The starting design was an antibody Fv, made of heavy-chain (HC) and light-chain (LC) variable domains, modelled against NrdH-redoxin from Methanomicrobiales.

Target sequence: MGAGFIVYTLEFCPRCEILKEFLSNRQISYTIADMSSAKALTELRMNGVFVQEAPVLQSGKKFLTSKDLFTGDQVNEETVLQLC

Starting design: VH: DVQLQESGPSLVKPSQTLSLTCSVTGDSDGPGSWSWIRKFPGNRLEYMGYVNVFDITHYNPSLKSRISITRDTSKNQYYLDLNSVTTEDTATYYCANLKHGYWGQGTLVTVSA VL: DIVLTQSPATLSVTPGNSVSLSCRASQSVSNELHWYQQKSHESPRLLIKAASERLSGIPSRFSGSGSGTDFTLSINSVETEDFGMYFCQQTYSNVATFGGGTKLEIK

Computed backbone of the complex, before any changes:
């Protein structure tokens, strides 16, 4: 079983919902972190992630930003699956 | 517990700017964003817009040229400005944190000559 | 804009009976559909979040179901305190929208 993913989300975020659906449809487990919280922002910044848009996907010490994860509203499938 | 309270004028003349303040007491885990919603006579709710922790705003397109939502984190206050009001802007105005389901008690604003 | 259509507009029920309220979205909102109760002279009260997640303190007679475009709020064995307005709301898009409401009233 691979390491679990953490999905950093914000409210009003269609890409966040698309990513969660993408992972769920492939039975990939994840937990959610609220990107507006001090805890989540501290974790992101400590790992060199300074974006102000969601989602951010974490697997272990690897992070993918919304720009990494998406082309338009489509999840970059190969990019996500390489973290599995 | 988090408490929200709207304040501002209860009567505004047509063509003026409606300005309201939302004062927030208490802290919440992960504040999310802060919204303004209004309820017209006849029980119709209209989402007006929000501001988030990055000061990013999104507004209802029907209000876009007239609305401004801002915040002052040092005072824990959130502000609504609605320009060029008409009698159709008469409503009860709420501030809310939709993520946690926190709403103010609402303030009725009447727009009349 | 995502339009939420609630039906019926008014629902008359005798306490003790069960009811279902419908909310239909003009496009998929995933699970980002929420249910509120609003009684006269009160602020809206969040009952169900994310289609089916009942908030703490909400009686178990309230339940939500659905995903995508079709959503239902069910109230099993309506009590007199349940009468009032019910709204659905989506938070999927950058601009939330509300349904027109269902008035639950005593038969």

All structures here were predicted, and every effect on binding was computed from them rather than measured. Numbering runs sequentially along each chain, and residues without an HC or LC label belong to the target.

The Fv sat over the target loop carrying E11 and F12. HC Y47, HC Y50 and LC T91 gathered around F12, while HC S33 and HC K99 hydrogen-bonded to E11, the lysine also forming a salt bridge with D34. On one side, HC G32 and HC V53 met S36, and HC F54 lay against L10, L41 and Q52. On the other, LC Y92 covered P14 and E17, with LC E32 also next to E17.

Incorporating HC G30L, HC Y50F and HC F54Y was predicted to reduce affinity sharply. HC G30, in CDR-H1, had grazed D34, S36 and S37. The two CDR-H2 mutations removed a hydroxyl from the ring beside F12 and added one to the ring beside L10 and L41. The mutant could not be placed reliably on the target, so no contacts were available to show which mutation did the harm.

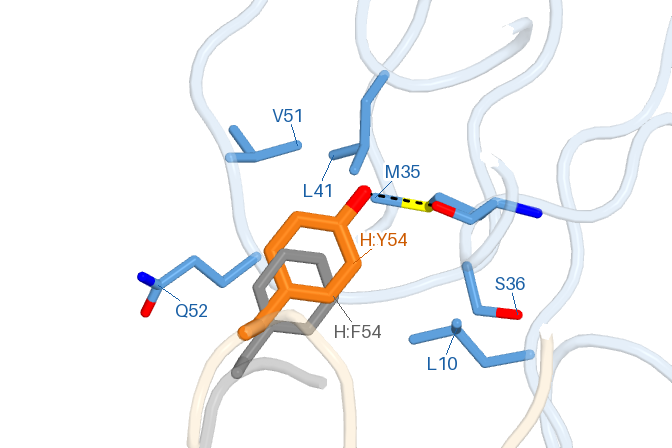
HC F54Y near L10, L41 and Q52, with the old side chain in gray, the new one in orange and target residues in blue. These views use one predicted model apiece and draw its polar contacts as dashes; the description keeps to bonds found in a majority of the models.

Carrying LC E32Q, the binder formed a stronger predicted interaction with the target than the starting design did. The CDR-L1 glutamate had held its negative charge close to that of E17. Glutamine, similar in size but neutral, kept the contact and presumably relieved the repulsion. This mutant became the current lead.

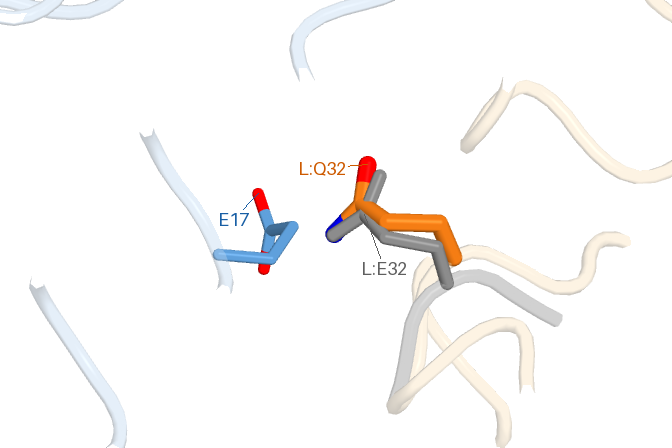
LC E32Q beside the target's E17.

With LC A96P, the binder was expected to bind less avidly than the current lead. The CDR-L3 alanine had only brushed F12, whereas proline rested against it, so the contacts did not explain the decline. Proline restricts the backbone and may have suited this loop poorly.

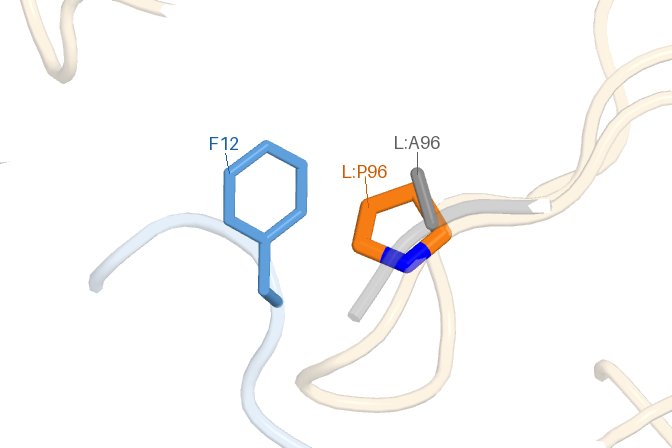
LC A96P next to the target's F12.

The affinity prediction for HC S33T showed no real departure from the current lead. Serine, in CDR-H1, had made backbone and side-chain hydrogen bonds to E11, while threonine only skimmed E11 and F12. New packing of HC K99 against D34 and LC A96 against F12 may have compensated. The mutation was not adopted.

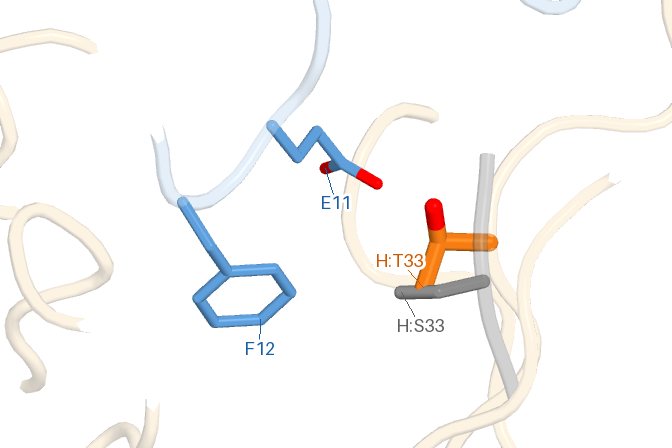
HC S33T with the target's E11 and F12.

The variant combining HC G30L, HC Y50D and HC V53I showed greatly reduced binding in the model. HC L30 found no lasting partner, HC D50 stayed against F12, and HC I53 reached L41 as well as S36. HC P31 and LC A96 also gained contacts. Burying a carboxylate beside a phenyl ring could have outweighed all that extra packing, though the three effects could not be separated.

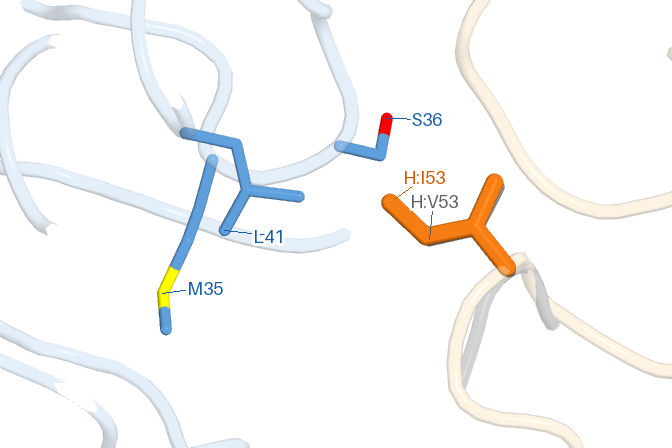
HC V53I near the target's M35, S36 and L41.

According to the calculations, HC I56Y, HC L98P and LC Y92F together appeared to compromise binding severely. HC position 56 lost its light touch on Q52, and HC position 98, in CDR-H3, its touch on E11 and F12. LC Y92 had lain against P14 and E17 with a backbone hydrogen bond to C13, but phenylalanine here merely grazed P14. LC S30 also left E17, and LC T91 lost a backbone hydrogen bond with F12. Such widespread losses suggested a shifted pose, with no single mutation identifiable as the cause.

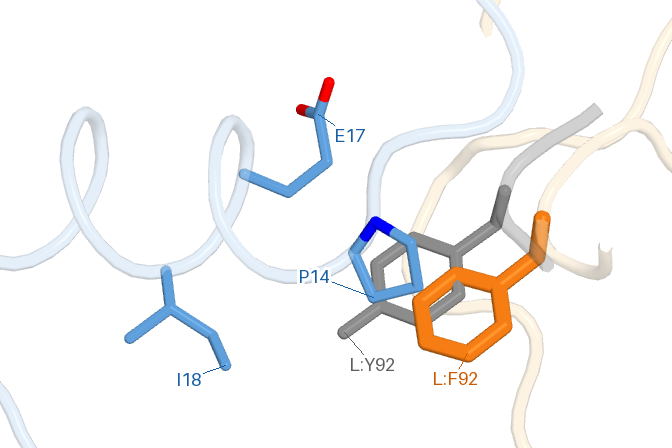
LC Y92F beside the target's P14, E17 and I18.

Introducing HC L98M, LC S30D and LC Y92H was predicted to cut affinity heavily. The original residues had lain loosely by E11 and F12, against E17, and across P14 and E17, respectively. No trustworthy complex emerged for the mutant. Aspartate may have restored the repulsion with E17 that LC E32Q seemed to relieve, but this was not tested alone.

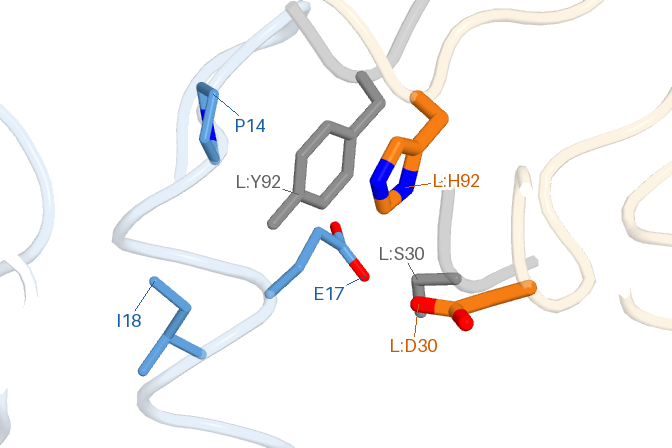
LC Y92H and LC S30D near the target's P14, E17 and I18.

Carrying HC D29I, the binder made a stronger modelled interaction than the current lead. The CDR-H1 aspartate had only just reached S37, and isoleucine made no consistent contact. Hydrogen bonds to E11 from the HC S33 side chain and the HC K99 backbone were even lost, so the contacts did not account for the gain. A change in loop shape or charge was one possibility. The current lead now held LC E32Q and HC D29I.

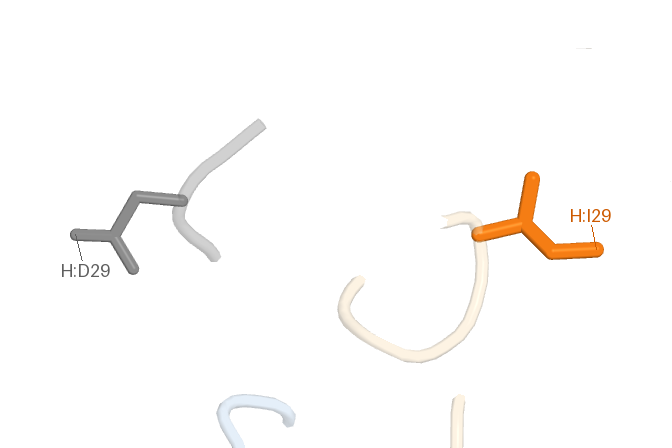
HC D29I, with the old binder laid onto the new pose and no target residue close enough to draw.

With HC Y50L, the binder was expected to hold the target less tightly. Leucine still met F12, and contacts appeared elsewhere, including HC V53 with L41 and LC A96 with F12. Its shorter, branched side chain probably matched the phenyl ring less well than the flat face of tyrosine had.

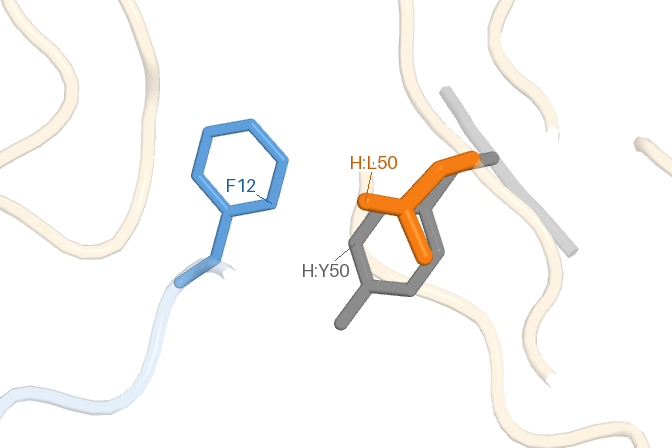
HC Y50L against the target's F12.

The computed affinity for LC T91F marked a decline from the current lead. Both residues contacted F12 from CDR-L3. HC P31 and HC S33 gained packing, but the salt bridge between HC K99 and D34 disappeared. The bulky ring may have nudged the target into a less favorable position.

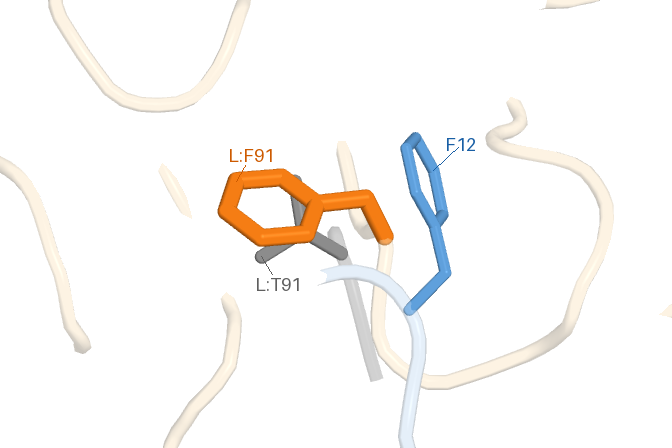
LC T91F against the target's F12.

The HC L98F variant showed essentially unchanged predicted binding. In the current lead, this CDR-H3 leucine already leaned on F12, and phenylalanine did likewise, while HC K99 regained its backbone hydrogen bond to E11. Either hydrophobic side chain seemed adequate, and leucine stayed.

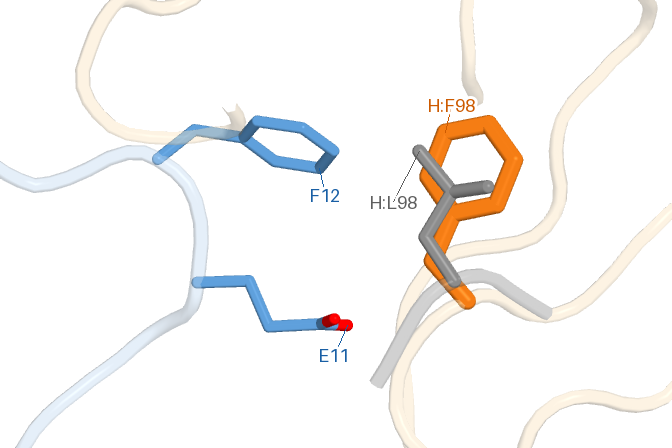
HC L98F with the target's E11 and F12.

In the calculations, HC S33T, now tested alongside HC D29I, appeared to be neutral. The backbone hydrogen bond from HC S33 to E11 gave way to faint contact with E11 and F12. Meanwhile, HC G32 switched its hydrogen bond to the backbone of S36 and HC V53 reached L41, perhaps balancing the loss. The current lead kept its serine.

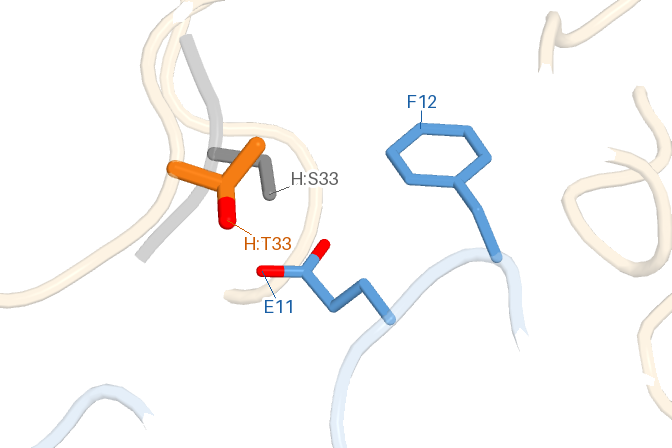
HC S33T near the target's E11 and F12.

Incorporating HC Y50R was predicted to leave affinity about where it was. Arginine lay against F12 as tyrosine had, with added contacts from HC G32 to S36 and HC V53 to L41. Those additions had also accompanied leucine, so the difference plausibly lay in the side chain: arginine is long and ends in a flat group able to stack on a ring. Tyrosine was retained.

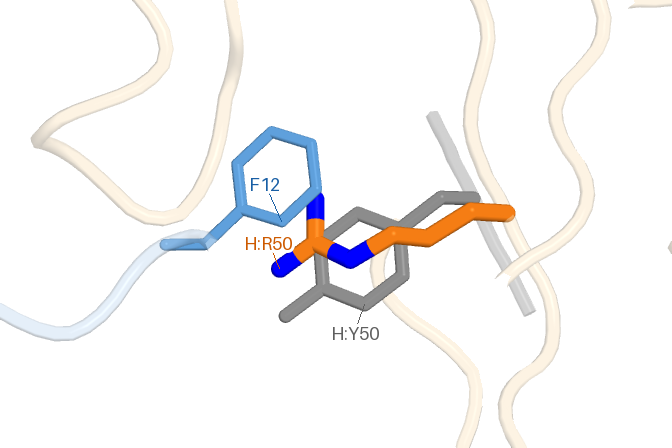
HC Y50R beside the target's F12.

Carrying LC Y92K, the binder formed a weaker predicted interaction than the current lead. Tyrosine had covered both P14 and E17, whereas lysine scarcely reached P14 and made no salt bridge with E17. New contacts from HC S33 to E11 and F12 did not make up the difference. A broad ring apparently served this helix better than a flexible positive charge.

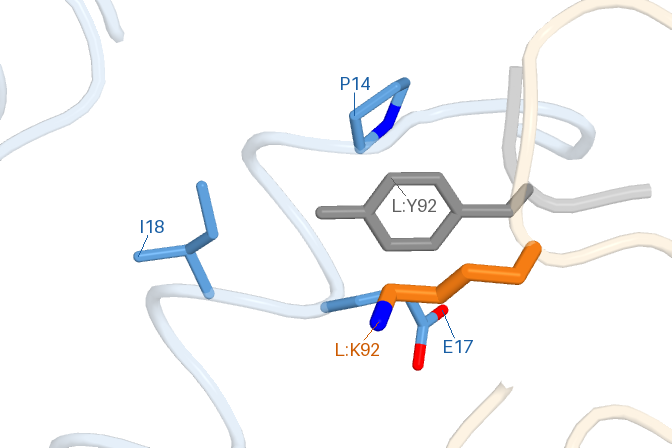
LC Y92K near the target's P14, E17 and I18.

With HC I56V, the binder was expected to bind much as before. The CDR-H2 isoleucine had made only glancing contact with Q52, and the shorter valine had no steady partner. This peripheral position probably contributed little, and the mutation was set aside.

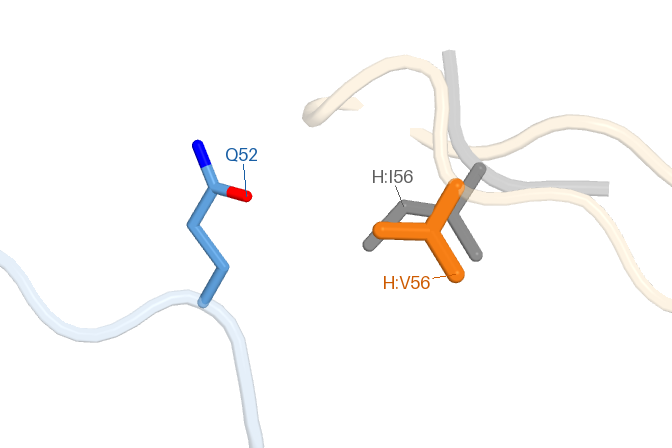
HC I56V near the target's Q52.

The affinity estimate for HC S33Q, HC S35T and HC F54M fell far below that of the current lead. HC S33 had hydrogen-bonded to E11, HC S35 had brushed F12, and HC F54 had nestled among L10, L41 and Q52. The mutant's placement was too uncertain to yield contacts. Crowding near F12 and loss of the aromatic ring were both possible causes.

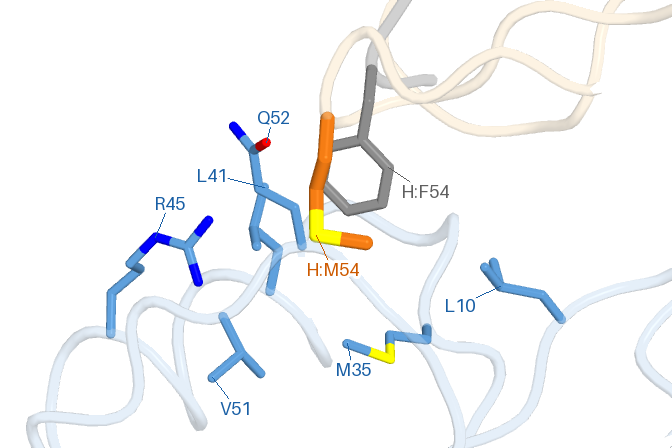
HC F54M among target residues including L10, M35, L41 and Q52.

The variant with HC P31F, HC S33T and LC N94H showed improved binding in the model. HC P31 had skimmed S36 and S37, but phenylalanine spread over S37, A38 and L41, a partly nonpolar patch suited to a ring. HC T33 traded the bond to E11 for packing against F12. LC H94 hydrogen-bonded to the F12 backbone, where asparagine had only grazed F12 and P14, and HC G32 paired with the backbone of S36. Since HC S33T alone had been neutral, the gain likely involved one or both of the other mutations, though neither was isolated. All three entered the current lead.

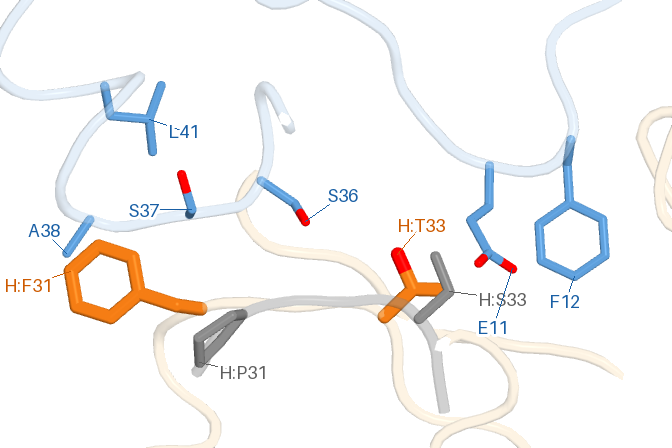
HC P31F and HC S33T with the target's E11, F12, S36, S37, A38 and L41.

By the calculations, LC Y92F on its own appeared to be neutral. Phenylalanine covered P14 and E17 just as tyrosine had, suggesting that the ring mattered more than the hydroxyl. The earlier severe loss involving this mutation therefore more likely arose from HC I56Y, HC L98P or the combination, although the background differed. Tyrosine stayed.

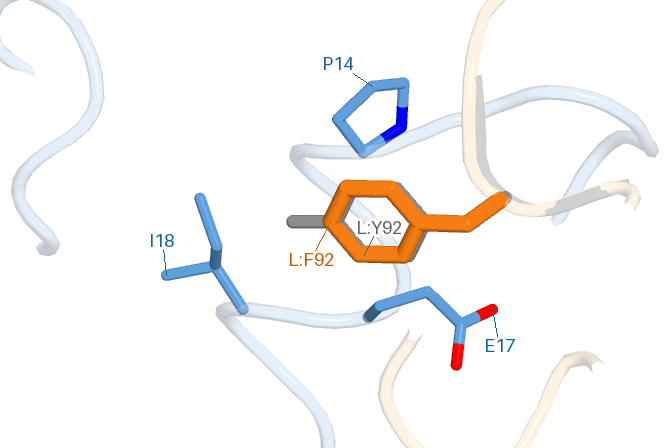
LC Y92F with the target's P14, E17 and I18.

The best design overall carried HC D29I, HC P31F, HC S33T, LC E32Q and LC N94H. It was predicted to bind far better than the starting design, with a confidently modelled interface.

Final design: VH: DVQLQESGPSLVKPSQTLSLTCSVTGDSIGFGTWSWIRKFPGNRLEYMGYVNVFDITHYNPSLKSRISITRDTSKNQYYLDLNSVTTEDTATYYCANLKHGYWGQGTLVTVSA VL: DIVLTQSPATLSVTPGNSVSLSCRASQSVSNQLHWYQQKSHESPRLLIKAASERLSGIPSRFSGSGSGTDFTLSINSVETEDFGMYFCQQTYSHVATFGGGTKLEIK

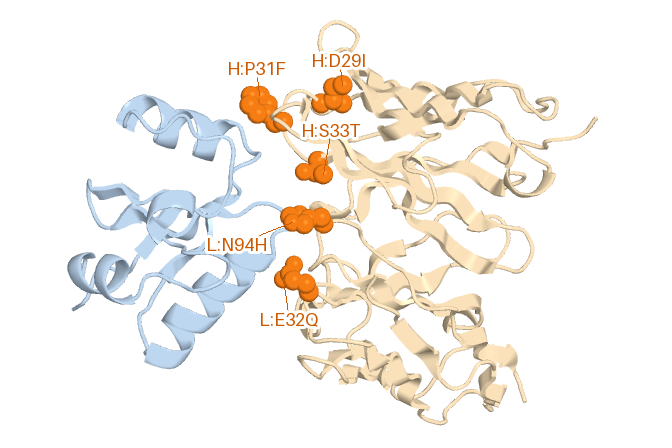
The whole final complex, with the target in pale blue, the binder in pale orange and side chains that differ from the start as orange spheres.

Taken together, the predictions favored a binder that enclosed F12 without crowding it. HC T33, HC Y47, HC Y50, LC T91 and LC A96 lined that pocket, and LC H94 bonded to the F12 backbone. HC position 50 did best with a long side chain ending in a flat group, tyrosine or arginine, while small residues suited HC position 33 and LC position 91. Nearby, HC K99 engaged E11 and D34, and HC G32 held the backbone of S36.

On the flanks, the models favored aromatic rings: HC F31 and HC F54 around L41, and tyrosine or phenylalanine at LC position 92 over P14 and E17. They also preferred neutral residues to acidic ones at LC position 32, facing E17, and at HC position 29, where the reason was unclear. The changes they argued against were leucine at HC position 50, a bulky ring at LC position 91, lysine at LC position 92 and proline at LC position 96. Extra contacts alone were a poor guide, since several mutants gained them and still lost predicted affinity.